# Changing a minibinder against a bacterial nuclear transport factor 2 family protein

The target is a bacterial protein of the nuclear transport factor 2 family.

Target sequence: MTRTEAFEKAWRLAMKGDFTLVDEIYHPDYKATDVTTGIEHNLADDKAVVSSFAEEVTIGPYKTLSESENSLQVHPFSRFKNKEIFNSGKTSITYKEGKIVTQTSTMEDLDYDPSEGQDWNWEDYE

Starting binder: PRRKLTPEEKERMKEKIKKLGKLILKKYPNPNYAIDVFLEIYKILEKMDEEDRNEAIDVLIKELE

In silico complex, binder last:
Amino acid sequence: MTRTEAFEKAWRLAMKGDFTLVDEIYHPDYKATDVTTGIEHNLADDKAVVSSFAEEVTIGPYKTLSESENSLQVHPFSRFKNKEIFNSGKTSITYKEGKIVTQTSTMEDLDYDPSEGQDWNWEDYE
Amino acid sequence: PRRKLTPEEKERMKEKIKKLGKLILKKYPNPNYAIDVFLEIYKILEKMDEEDRNEAIDVLIKELE
């Protein structure tokens, strides 16, 4: 299983309340900083966000943008169900001892549905 | 020392936190901003003892409803 597939699977299960894979792939020293607000957050904070918004968001497929020995950059897509708002983003990940130790993300609102004209649909990821 | 919440009270508090997230998402037109606001609030709440945290969530829900 690729690192992108592991990351996607971990958070797709987390959206359903199963954090088992999240707990496996993250390093104990994990820290993240929200680029926009400057707020530092940890894995427990990330779990709380996912748990609180899981019913409002569908996470689409992840694509690998780049990869090196200790880094990974992925391109997530999401849909906010009640508002029909679509996002895309870039998540940059670093690894220590084979586990995720830092993570930063940027997200953009899209004025179009990113699944249109593609080989996937949102219902596959619900 | 402050009272620990029962398992039932902890479960209700989790459901209230989900409700709070939905109210924040409804209040702010940009959902990414709403998630950032939720994270700021959550970081404040996690510093409180369980009983105080539970009460603060009730206040926040009432203010946002």

Every structure and binding outcome here comes from computation, and nothing has been measured.

## K43->Q

Q: The starting binder is the parent, meaning the best design so far. Its K43, in helix 2, lies against target D45 and forms a salt bridge with it. If I introduce K43->Q, does predicted binding go down?

A: No, it goes up, and this candidate becomes the parent. Q43 hydrogen-bonds to target D45 and the backbone of target E40, and binder E46 no longer sits close to the like-charged D45. A neutral amide may suit this spot because it can bond to both side chain and backbone.

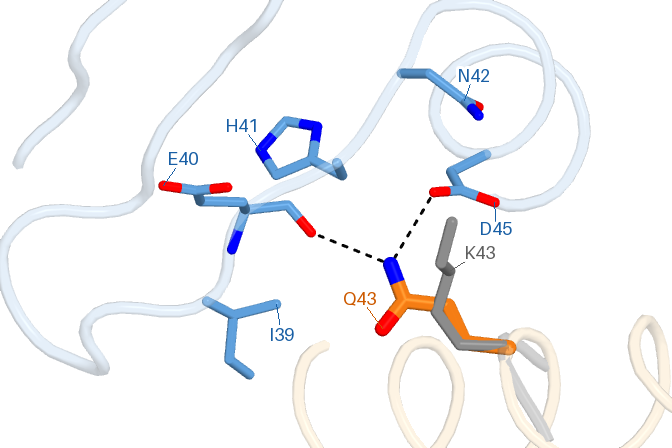
K43->Q near target E40, H41 and D45, with the old side chain gray, the new one orange and target residues blue. Here and below, any dashes link polar atoms that lie close in one sampled model; the description keeps to bonds found in a majority of the models.

## L25->Y and I35->V

Q: Binder L25, in helix 1, rests on target F53 and E56, while I35, in helix 2, meets target F53 and F80. Do L25->Y and I35->V together enhance predicted binding?

A: No, it is essentially unaltered, and the parent stays. Y25 adds contact with target F80 and K83, while V35 keeps F53 but loses F80. The larger residue may make up for the smaller one.

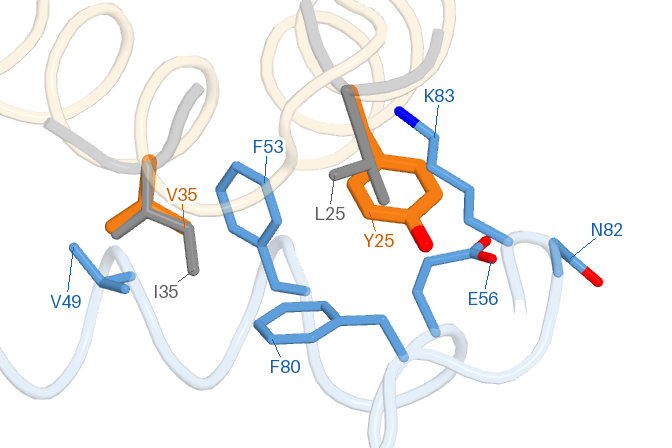
L25->Y and I35->V near target F53, E56, F80 and K83.

## K18->D

Q: Binder K18, in helix 1, leans on target S51. Is K18->D predicted to be affinity-enhancing, affinity-reducing or affinity-neutral?

A: Strongly affinity-reducing in the prediction, so the parent stays. No reliable bound arrangement emerges. Aspartate is short and negative, probably a poor match for a target helix that carries E55 and E56.

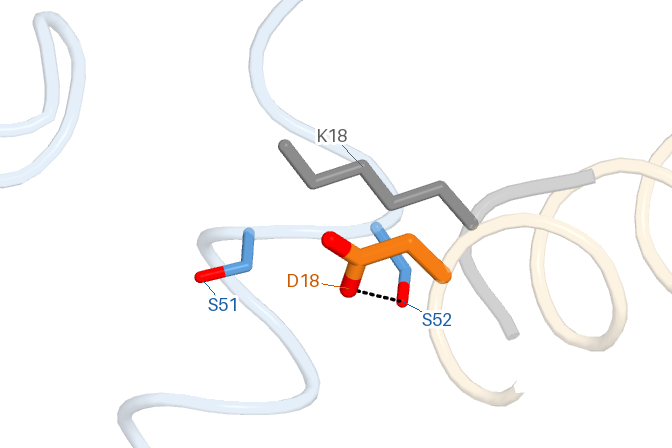
K18->D beside target S51 and S52.

## N32->R and Q43->K

Q: In helix 2, binder N32 hydrogen-bonds to target D109, and Q43 to target D45 and the E40 backbone. With N32->R and Q43->K, would the modelled binder hold on more firmly?

A: No, less firmly, and the parent stays. R32 touches target M107 and pairs with D109. K43 pairs with target D45 and keeps the backbone bond, but binder E46 is again near D45, and binder Y28 loses its backbone bond to target K83. Undoing the earlier gain at 43 could explain the drop, leaving the effect of R32 unclear.

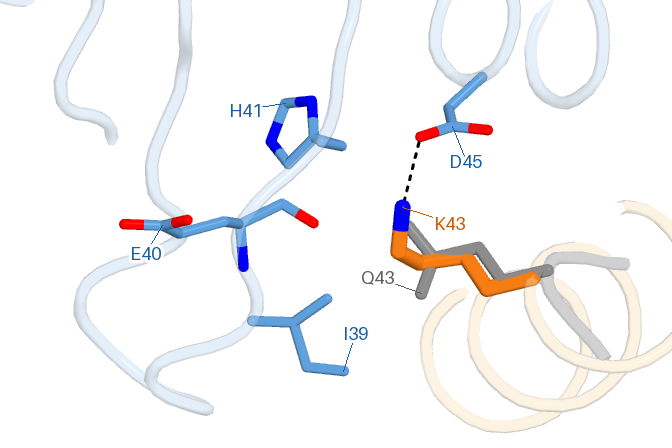
Q43->K near target E40, H41 and D45.

## Y28->D

Q: Binder Y28, in the loop after helix 1, has a backbone hydrogen bond to target K83. If I introduce Y28->D, does predicted binding go down?

A: Yes, it drops, and the parent is kept. The bond survives, so the contacts do not explain the loss. Perhaps the tyrosine ring supports the binder's own loop.

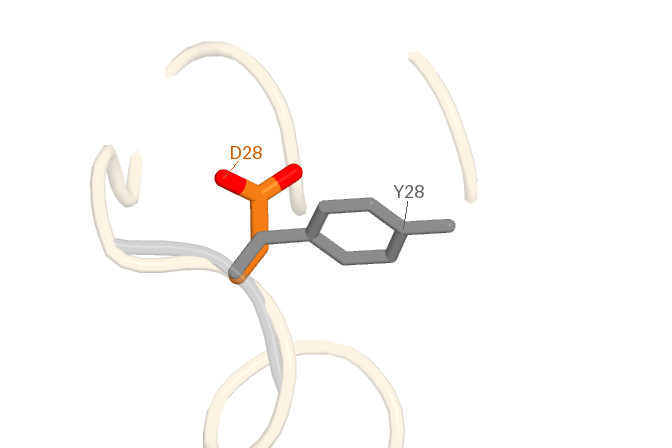
Y28->D, with no target residue near enough to be drawn.

## K22->P, P31->V and I35->E

Q: Binder K22, in helix 1, only grazes target E56. In helix 2, P31 sits on target F80 and I85, and I35 on F53 and F80. Do K22->P, P31->V and I35->E enhance predicted binding?

A: No, it is diminished, and the parent stays. P22 meets target E56, V31 trades I85 for N87, and E35 leaves both aromatic rings for V49. The pose shifts, losing the backbone bonds to target K83 and gaining others to S52. A proline within a helix and a charge beside a hydrophobic patch are both plausible costs, but neither is tested alone.

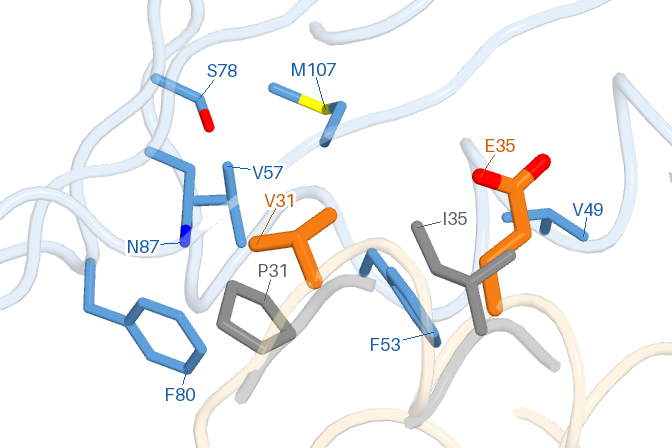
P31->V and I35->E near target V49, F53, F80 and N87, with the old binder laid onto the new pose.

## I17->L and I44->D

Q: Binder I17, in helix 1, just brushes target S52, and I44, in helix 2, has no lasting contact with the target. How would you categorise the predicted effect of I17->L with I44->D on affinity?

A: Affinity-enhancing in the prediction, and both changes pass into the new parent. Neither position alters its contacts, though binder N32 gains a hydrogen bond to target N87. The cause is unclear and may lie in how the binder's helices settle together.

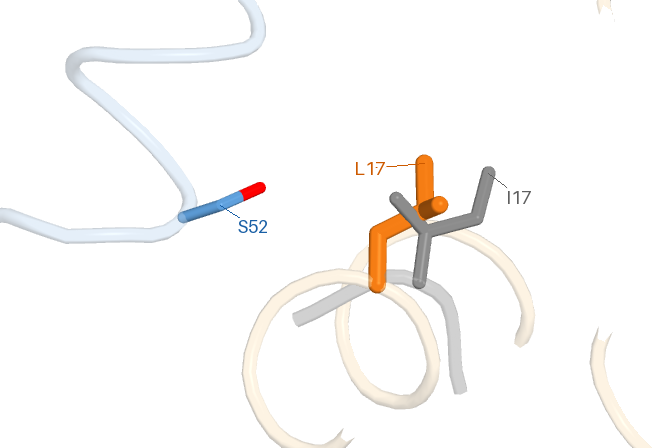
I17->L beside target S52.

## I35->Y and F38->W

Q: In helix 2, binder I35 lies on target F53 and F80, and F38 on V49, S52 and F53. Had the parent carried I35->Y and F38->W, would its predicted hold be firmer?

A: No, the predicted hold is far weaker, and the parent stays. The candidate finds no dependable pose. Enlarging both residues probably overfills the space around target F53, though either could be responsible.

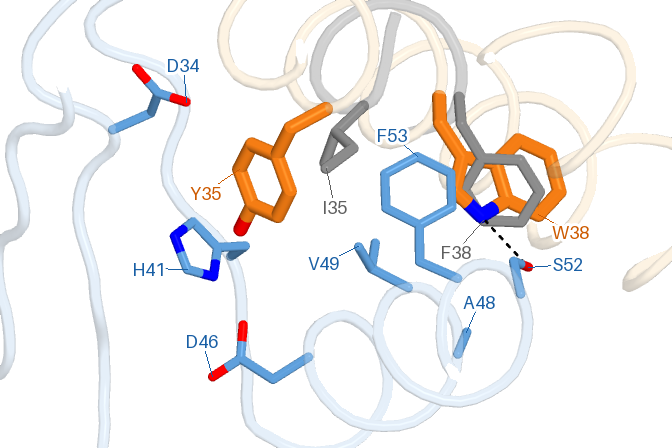
I35->Y and F38->W near target H41, V49, S52 and F53.

## P29->K

Q: Binder P29, in the loop, lightly touches target K83 and I85. If I introduce P29->K, does predicted binding go down?

A: No, it holds steady, and the parent is kept. K29 only skims target K83. Binder K18 and K22 gain salt bridges to target E55 and E56, while binder N30 loses its bond to target D109. This peripheral position seems to tolerate the change.

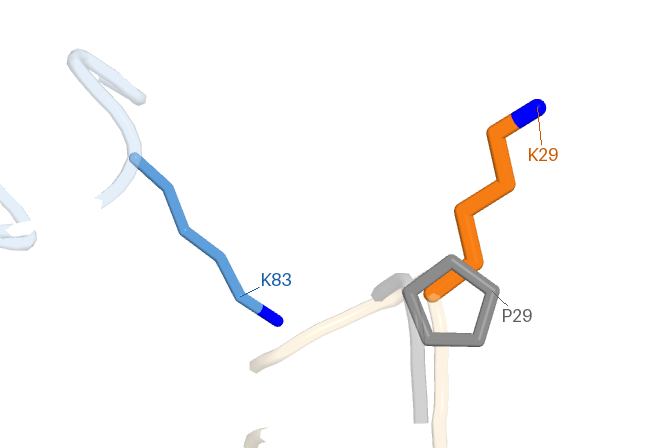
P29->K beside target K83.

## N54->D

Q: Binder N54, in helix 3, makes no consistent contact with the target. Is predicted binding enhanced by N54->D?

A: No, it is essentially unaltered, and the parent stays. D54 also stays clear of the target, probably too distant for its charge to matter.

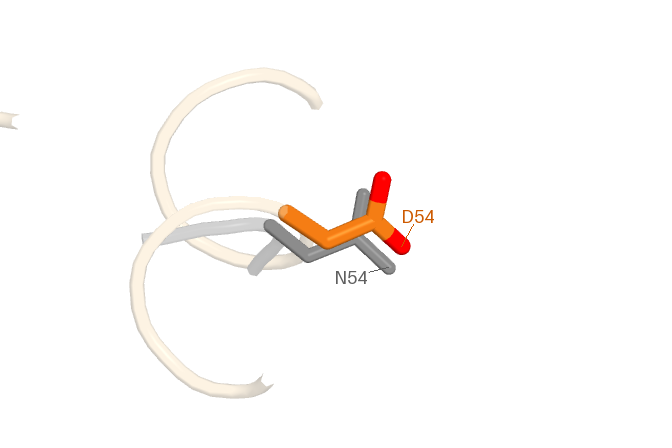
N54->D, with no target residue within drawing range.

## G21->A

Q: Binder G21, in helix 1, makes only faint contact with target F53. Is G21->A predicted to enhance affinity, reduce it or leave it alone?

A: It enhances predicted affinity, and this candidate becomes the parent. A21 nestles against target S52 and F53, and binder K18 gains a salt bridge to target E55. The methyl group likely fills a small gap, and alanine also favors a helix more than glycine does.

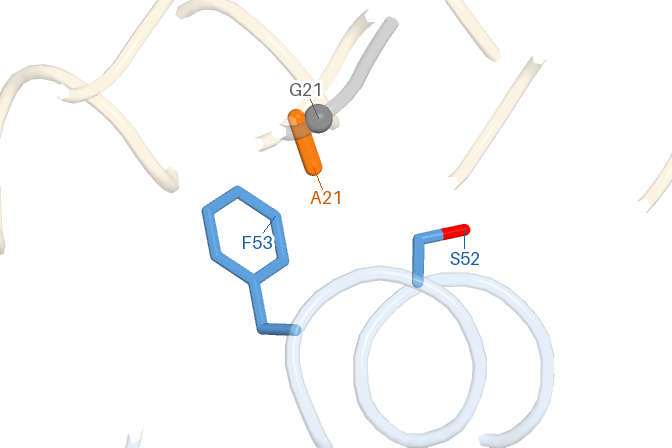
G21->A beside target S52 and F53.

## F38->N

Q: Binder F38, in helix 2, covers target V49, S52 and F53. With F38->N, would the modelled binder hold on more firmly?

A: No, far less firmly, and the parent stays. No trustworthy pose is found. A small polar amide presumably cannot replace the ring on this largely hydrophobic surface.

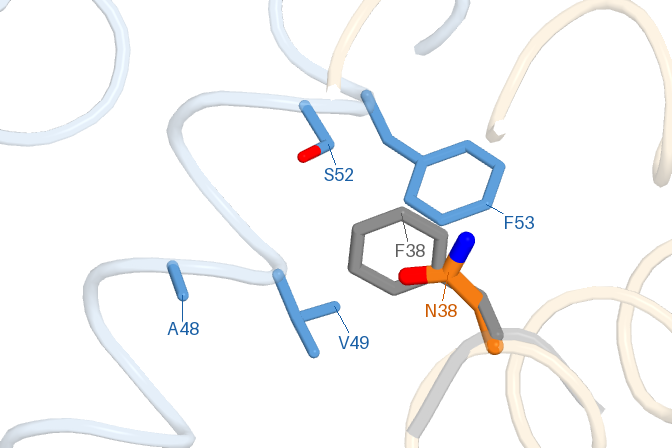
F38->N near target A48, V49, S52 and F53.

## M13->Q, N32->R and E46->K

Q: Binder M13 (helix 1) and E46 (helix 2) have no regular target contact. N32 hydrogen-bonds to target N87 and D109 and touches M107. If I introduce M13->Q, N32->R and E46->K, does predicted binding go down?

A: No, it goes up, and all three changes enter the new parent. Q13 remains off the interface, R32 lies along target M107 and bonds to its backbone, and K46 forms a salt bridge with target D45. Binder I35 loses touch with target F80. Putting a positive charge near D45 is a plausible gain, but no change can be credited alone, especially as R32 also appeared in a candidate that fared worse.

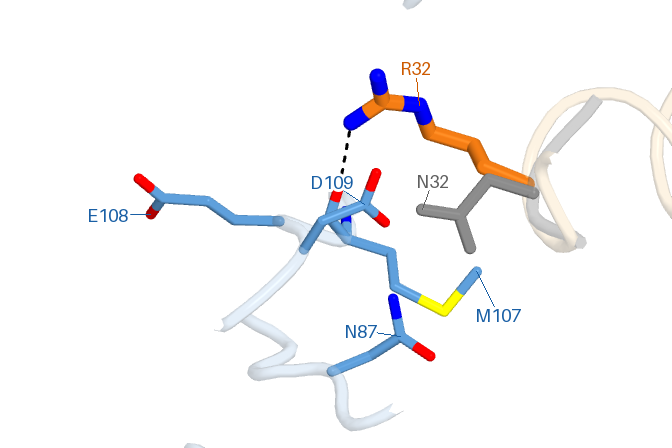
N32->R near target N87, M107, E108 and D109.

## A21->F

Q: Binder A21 sits against target S52 and F53. Is predicted binding enhanced by A21->F?

A: No, it is greatly diminished, and the parent stays. F21 reaches target F53, E56 and F80, but binder L25 loses F53 and R32 no longer lies against target M107. The ring seems to make its contacts by displacing its neighbors.

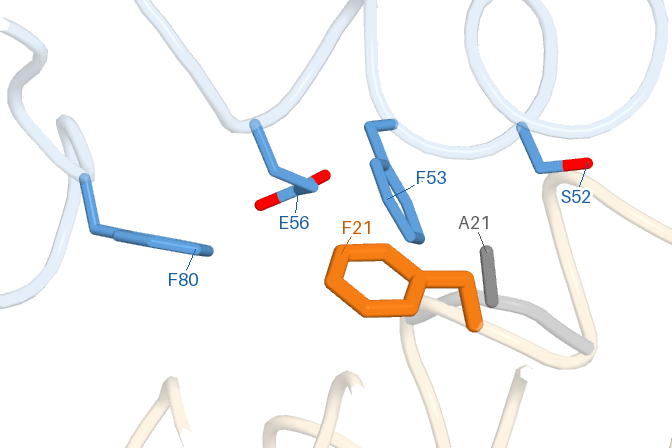
A21->F near target S52, F53, E56 and F80.

## K18->R, Y42->F and K46->M

Q: Binder K18 touches target S52 and pairs with E55. In helix 2, Y42 rests on target D45 and A48, and K46 pairs with D45. How would you categorise the predicted effect of K18->R, Y42->F and K46->M on affinity?

A: Affinity-reducing in the prediction, so the parent is kept. R18 and F42 retain their packing, but the salt bridges from 18 and 46 disappear, and binder R32 loses its bond to the target M107 backbone. New bridges from binder K22 to target E55 and from R32 to target D109 apparently do not compensate. The changes cannot be weighed separately.

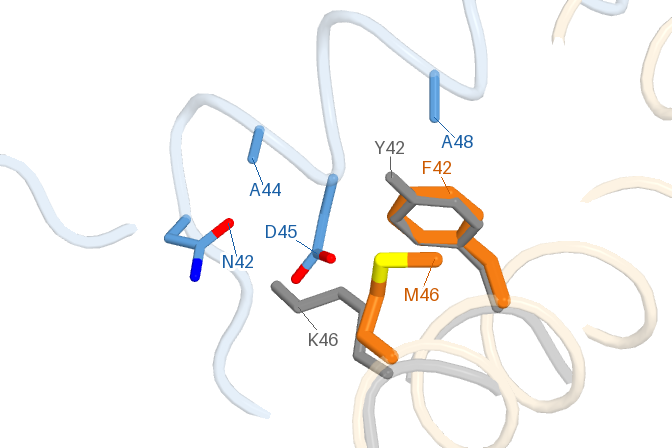
Y42->F and K46->M near target A44, D45 and A48.

## A21->L

Q: Binder A21 contacts target S52 and F53. Had the parent carried A21->L, would its predicted hold be firmer?

A: No, the predicted hold is far weaker, and the parent stays. No credible pose emerges. Taken with glycine, alanine and phenylalanine, this suggests room for a methyl group and little more.

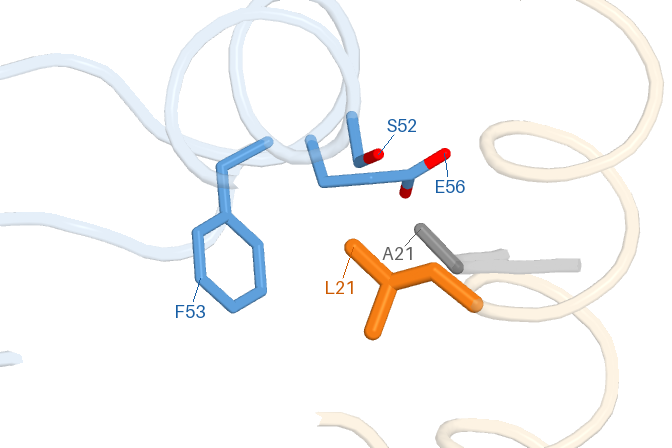
A21->L beside target S52, F53 and E56.

## The best design

The best design carries M13->Q, I17->L, G21->A, N32->R, K43->Q, I44->D and E46->K. It is predicted to bind far better than the starting binder, and its modelled interface is confident.

Final binder: PRRKLTPEEKERQKEKLKKLAKLILKKYPNPRYAIDVFLEIYQDLKKMDEEDRNEAIDVLIKELE

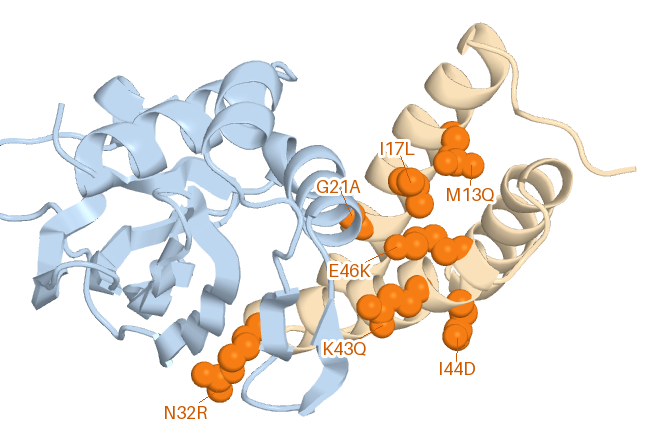
The whole final complex, with the target pale blue, the binder pale orange and side chains that differ from the start as orange spheres.

## What this target wants

The predictions favor a closely fitted hydrophobic center, with binder A21, L25, I35 and F38 gathered around target F53, and L25 and P31 on target F80. Position 21 does best with alanine, and 38 with phenylalanine. Tyrosine at 25 is tolerated alongside valine at 35.

Around that center, they favor positive or neutral polar partners for an acidic surface: binder K18 for target E55, and Q43 and K46 for target D45, which binder L39 and Y42 also cover. Binder R32 reaches target M107, although its own contribution, like that of K46, is unresolved.

The predictions argue against bulky residues at 21, a small polar residue at 38, enlarging 35 and 38 together, and aspartate at 18 or 28. More contacts do not by themselves improve predicted binding, so a new side chain is best judged by whether its neighbors keep their fit.